# Reading a nanobody interface on Daphnia peptidyl-tRNA hydrolase

Let's begin with a histidine. It sits in a loop near the C-terminal end of our target, peptidyl-tRNA hydrolase from Daphnia, and three hydrophobic side chains of our starting nanobody gather around it.

Here is the target: MEWPCFNFAFGGFAFGFVVGFITPKLKSVIYNRVLVHLNQPTKMVVVVRNNLGMGKGKIASQCAHAAVECYKTGLKTDHKIVKIWLASGQPKVVVKVDTEEELLSIAAISTKKGLINCLIKDAGKTQLEPYTTTVLGIGPGKKQDIDLVTGHLKLL

And here is the starting binder: QVQLVESGGGSVQAGGSLRLSCAASGYTLSTYGAGWFRQAPGKEREGVAALFIGGELAYYADSVKGRFTVSLDNAKNTVYLQMNSLKPEDTALYYCAARTSGSNGGWEPDSMDYWGQGTQVTVSA

We number residues sequentially along each chain, without an antibody numbering scheme. Every structure and every effect on binding here comes from computation, not from an experiment.

That histidine is the target's H152, and its partners are F52, I53 and L57 in the binder's CDR2. The binder's CDR3 follows the same target loop, from G151 to L155, while CDR1 meets the helix just before it.

## E56->Y/E108->L

We first replace two binder glutamates, E56 in CDR2 with tyrosine and E108 in CDR3 with leucine. Judged against the starting design, this variant's predicted hold on the target is far looser.

E56 forms salt bridges with the target's K112 and K113, and E108 with its K154. Neither replacement carries a charge, and the variant cannot be placed reliably on the target. Losing those charge pairs is the likely cause, though we cannot divide the blame. We keep both glutamates.

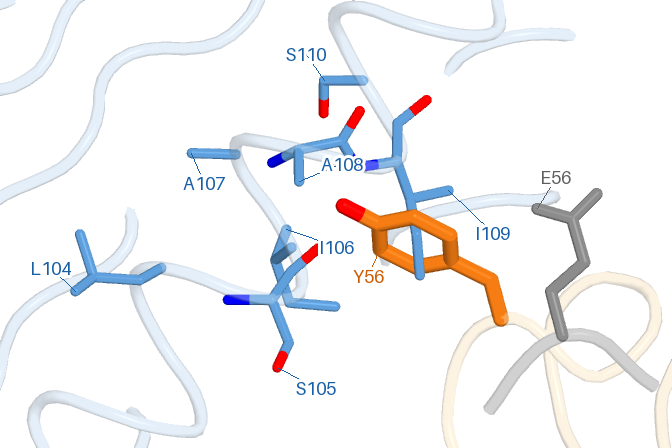
E56->Y is laid onto the earlier pose near target S105, I106 and I109, with the old side chain gray, the new one orange and target residues blue. Only one of the repeated predictions is pictured each time, with dashes for its possible hydrogen bonds; the discussion ignores those that don't recur across predictions.

## L57->I

With L57->I in CDR2, the binder may well bind the target less avidly.

Leucine rests against the target's H152, whereas the isoleucine variant has no dependable modelled position. These side chains match in size and differ in where they branch, so I infer that shape matters here. The starting design remains the running best.

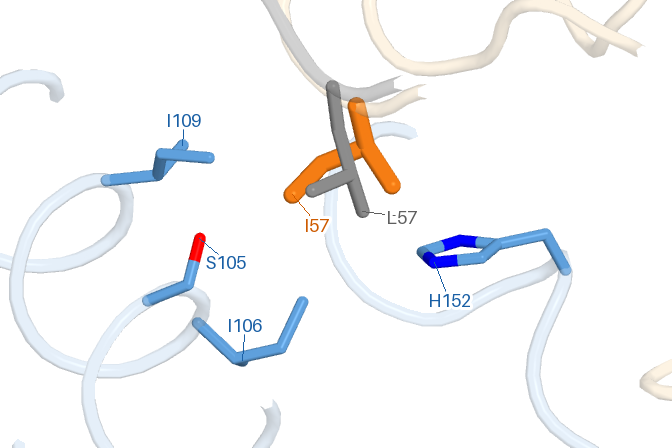
L57->I is shown with target S105, I106, I109 and H152.

## N104->L

If we apply N104->L in CDR3, binding is predicted to drop sharply.

The asparagine lies against the target's V95, G151, L153 and L155, and hydrogen-bonds to the backbone of T150, G151 and L153. Leucine might suit the hydrophobic neighbours, but its side chain cannot hydrogen-bond, and no convincing complex emerges. This spot probably needs a polar group as well as packing, so we drop the edit.

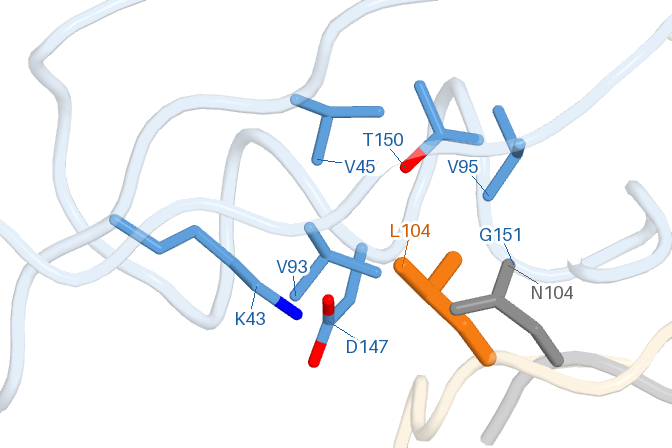
N104->L is shown among target V93, V95, T150 and G151.

## G102->P/N104->H

Now we make two CDR3 edits together, G102->P and N104->H. Compared with the running best, this variant's modelled hold is firmer.

Glycine only grazes the target's D147 and G151, while proline settles against both and may also stiffen the binder's loop. Histidine keeps the packing with target V95, G151 and L155 and the hydrogen bonds to the backbone of T150 and L153, and its own backbone bonds to that of G151. Elsewhere, binder Y32 loses contact with target L148, and binder R99 loses its hydrogen bond to G151.

We cannot credit either edit alone. Both go forward in the new running best.

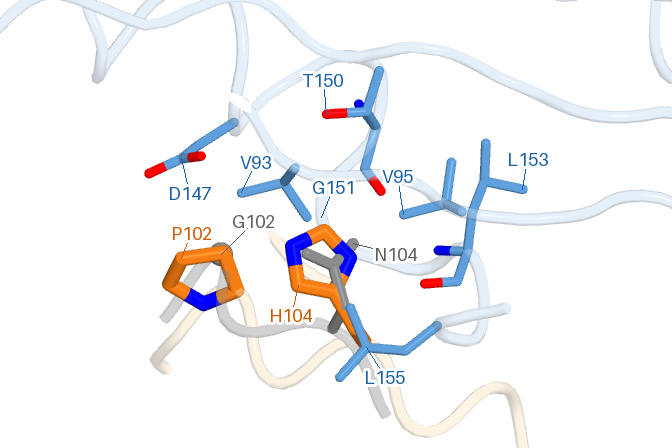
G102->P/N104->H is shown with target V95, D147, T150, G151, L153 and L155.

## P102->Y

With P102->Y in CDR3, we expect the binder to bind much less avidly.

The compact proline ring fits against target D147 and G151, but with tyrosine the binding arrangement becomes uncertain. The larger ring may crowd this surface, or the loop may lose a helpful constraint. Proline stays.

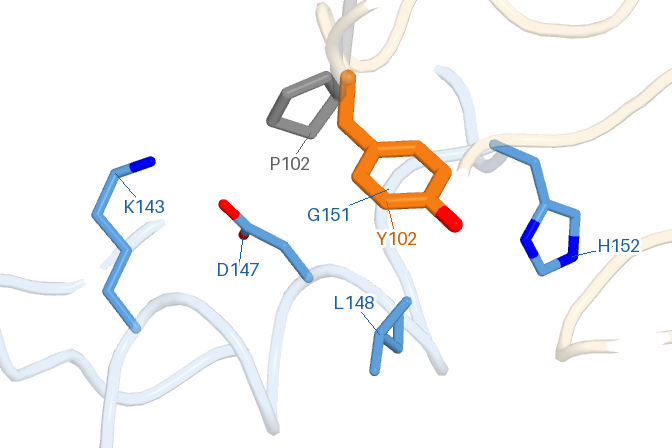
P102->Y is shown near target D147, L148, G151 and H152.

## Y32->K

Move over to CDR1 and apply Y32->K, and computed binding falls steeply.

In the running best, Y32 leans on the target's D147. You might imagine lysine making a salt bridge there, but we get no trustworthy complex to support that. The broad aromatic surface apparently supplies something that an opposite charge cannot replace. We keep tyrosine.

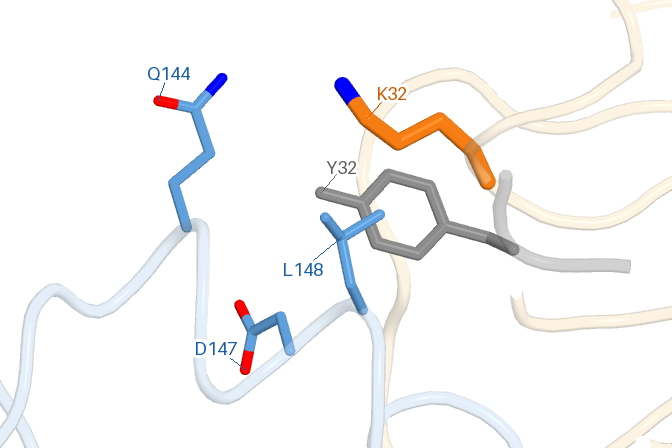
Y32->K is shown beside target Q144, D147 and L148.

## I53->V

Next we shorten a CDR2 side chain with I53->V. Against the running best, the predicted hold is neither firmer nor looser.

Isoleucine touches the target's I109, L148, V149 and H152, and valine retains only V149. The contacts alone do not explain why that costs so little. Perhaps what counts is a beta-branched hydrophobic residue reaching V149. With no clear gain, we stay with isoleucine.

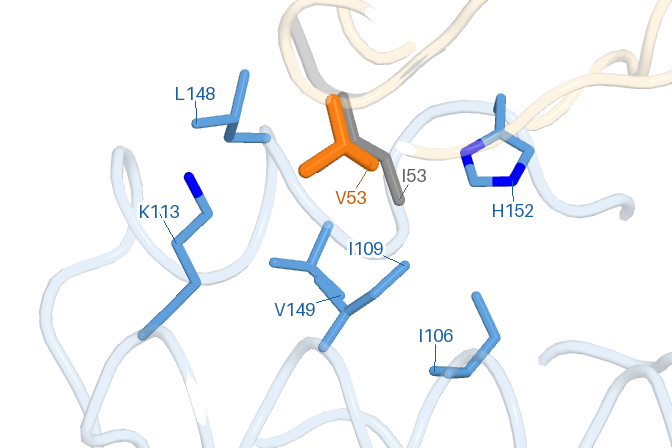
I53->V is shown with target I109, L148, V149 and H152.

## G54->V

With G54->V, next door in CDR2, the binder is predicted to bind far less avidly.

This glycine merely brushes the target's L148, so there is little contact to lose, yet the valine variant finds no clear seat. Glycine allows backbone angles that valine strongly disfavors, and the loop may depend on that freedom. We keep G54.

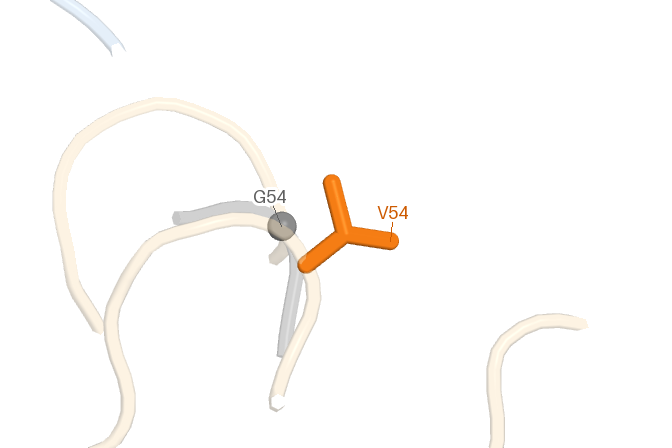
G54->V is shown with no target residue close enough to be drawn.

## H104->E

If we return to CDR3 with H104->E, predicted binding goes down a long way.

Histidine combines packing against target V95 and L155 with hydrogen bonds to the target's backbone. For glutamate, we have no reliable contacts to inspect. A plausible reading is that its carboxylate, unable to donate hydrogen bonds, sits badly among backbone carbonyls, hydrophobic groups and the nearby target D147. The running best is unchanged.

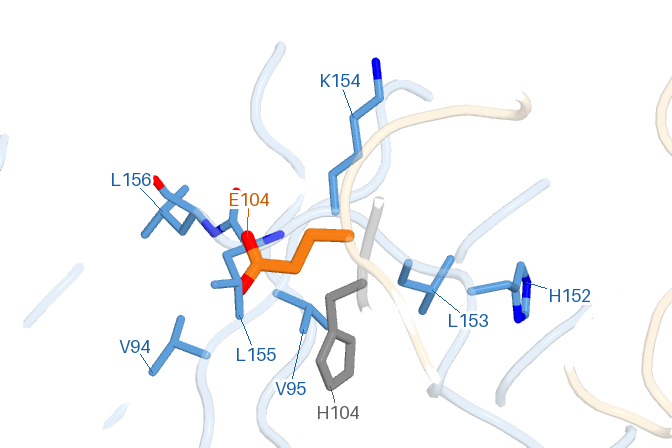
H104->E is laid onto the earlier pose near target V95, L153, K154 and L155.

## I53->L

Judged against the running best, the I53->L variant has a much looser computed hold.

Isoleucine reaches from CDR2 into the target patch around I109 and V149. Leucine has the same atoms, yet leaves the binder's placement unresolved. Since valine is tolerated, the branch at the beta carbon looks more important than volume. We retain isoleucine.

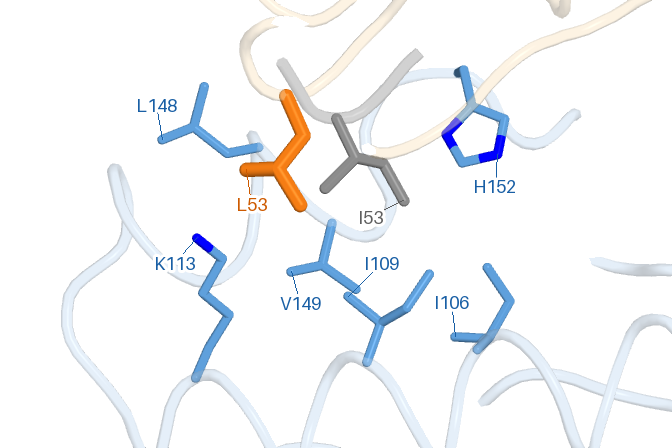
I53->L is shown with target I106, I109, L148, V149 and H152.

## G105->D

With G105->D in CDR3, the modelled binder binds much less avidly.

Glycine makes only glancing contact with target H152 and K154. Aspartate could in principle pair with that lysine, but no well-defined complex appears. I suspect that this position needs flexibility or has little room for a side chain. Glycine stays.

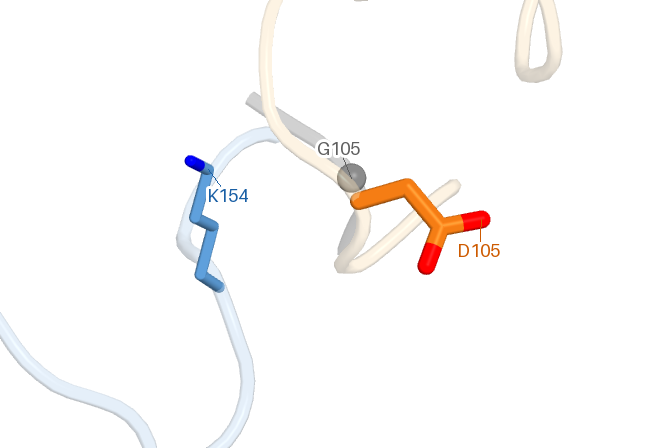
G105->D is shown beside target K154.

## L57->A

If we trim CDR2 with L57->A, binding is expected to fall sharply.

Alanine removes most of the side chain that meets target H152 in the starting complex, and the variant has no secure placement. Taken with the milder loss for isoleucine, this suggests that both bulk and shape matter. We keep leucine.

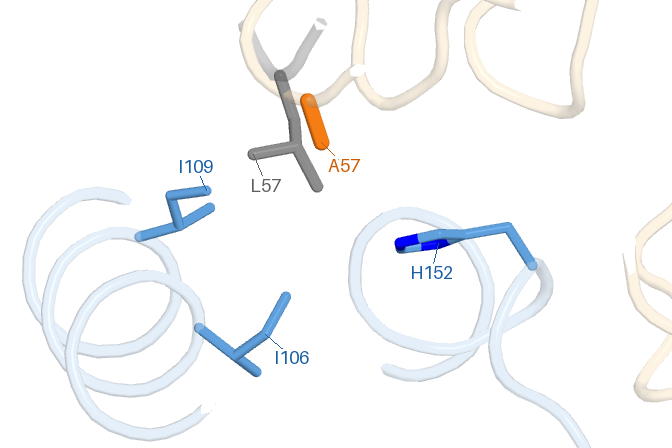
L57->A is shown with target I106, I109 and H152.

## H104->Y

Now we try H104->Y in CDR3. Set against the running best, this variant's predicted hold is firmer.

Tyrosine keeps the packing with target V95, G151 and L155, and adds V93 and T150. Where histidine bonds to the backbone of T150 and L153, tyrosine hydrogen-bonds to K43, D147 and T150. Its backbone still bonds to that of G151, and now to that of L155 too.

The larger ring and its hydroxyl seem to serve both the hydrophobic and the polar parts of this pocket. We carry Y104 forward alongside P102.

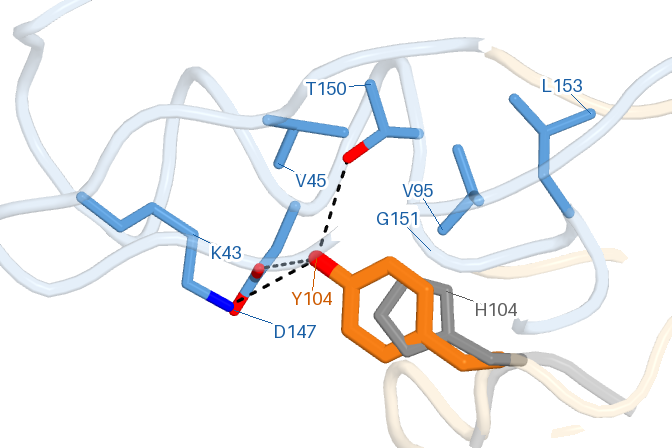
H104->Y is shown among target K43, V95, D147, T150 and G151.

## S103->T

With S103->T in CDR3, the binder is expected to bind about as before.

Serine makes a backbone-to-backbone hydrogen bond with the target's G151, and threonine makes the same one. The extra methyl group appears to be tolerated without adding anything useful, so the running best stands.

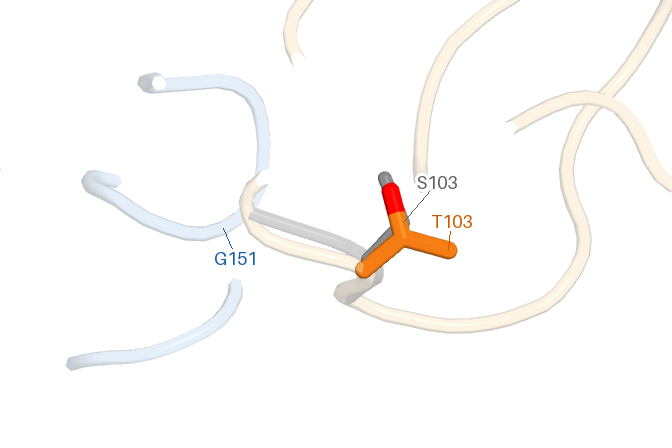
S103->T is shown beside target G151.

## I53->K

If we put I53->K into CDR2, modelled binding drops a great deal.

Isoleucine's target partners, I109, L148, V149 and H152, are mostly hydrophobic, and with lysine no credible arrangement is found. Lysine lacks the beta branch and would probably have to bury its charge close to the target's K113. Isoleucine stays.

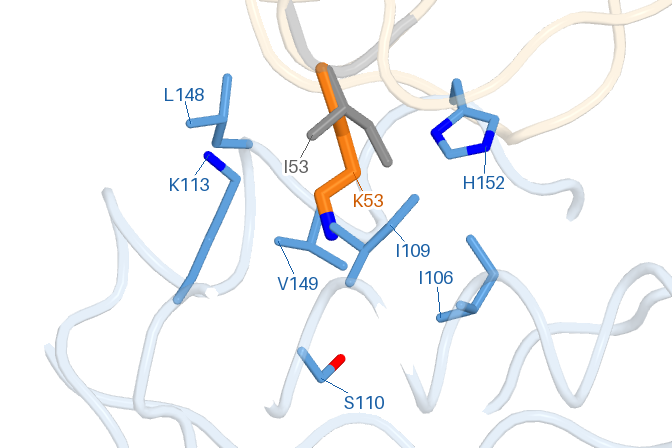
I53->K is laid onto the earlier pose near target I109, K113, L148, V149 and H152.

## S103->N

Compared with the running best, the S103->N variant has a firmer predicted hold.

Like serine and threonine at this CDR3 position, asparagine bonds through its backbone to target G151. Meanwhile, binder Y104 loses its hydrogen bond to target T150. So the contacts do not explain the gain, although asparagine may favor a suitable loop conformation. N103 joins the running best.

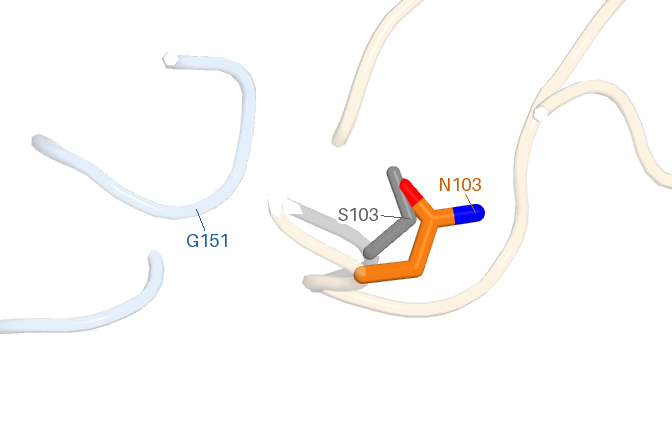
S103->N is shown beside target G151.

## R99->M/G106->K

With R99->M/G106->K, both in CDR3, the binder is predicted to bind far less avidly.

Both original residues engage the target's H152, R99 by packing and G106 through a hydrogen bond between backbones. The variant gives no dependable structure of the complex. The fit around that histidine may be disturbed, but we cannot tell which edit is responsible. Neither goes forward.

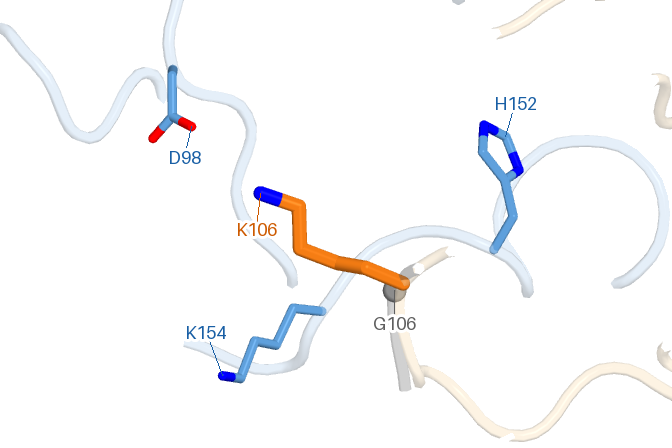
G106->K is shown with target D98, H152 and K154.

## G102->P/S103->N/N104->Y

Our best design overall carries these three neighbouring CDR3 edits. Its interface is modelled with confidence, and its predicted binding is far stronger than that of the starting design.

Here is its sequence: QVQLVESGGGSVQAGGSLRLSCAASGYTLSTYGAGWFRQAPGKEREGVAALFIGGELAYYADSVKGRFTVSLDNAKNTVYLQMNSLKPEDTALYYCAARTSPNYGGWEPDSMDYWGQGTQVTVSA

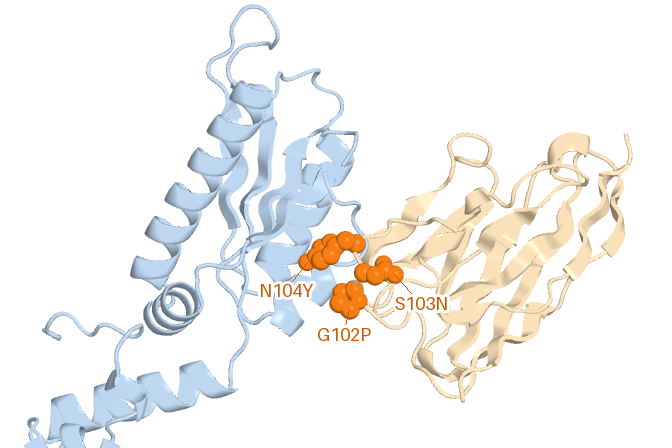
The whole final complex is shown with the target pale blue, the binder pale orange and the side chains that differ from the start as orange spheres.

So what does this target want? Along its loop from G151 to L155, the predictions favor a CDR3 that combines backbone hydrogen bonds with close packing. At binder position 104, they prefer an aromatic ring with a polar group: tyrosine covers target V93, V95 and L155 while bonding to K43 and D147. Beside it, they favor asparagine at 103 and a compact residue at 102, though proline is never compared with glycine on its own.

Around the target's H152 and I109, they favor hydrophobic side chains of particular shapes: beta-branched isoleucine or valine at binder position 53, and leucine at 57, which rests on I109 in the final complex. The binder's F52, R99 and G106 also meet H152. Farther out, the predictions support keeping binder Y32 against target D147, and the glutamates at 56 and 108 opposite the target's lysines.

They warn against leucine or glutamate at binder position 104, tyrosine at 102, lysine at 32, leucine or lysine at 53, and trimming or rebranching L57. They also disfavor removing both glutamates, or making the paired edits at 99 and 106. And they favor leaving the binder's G54 and G105 alone, however little of the target those glycines touch.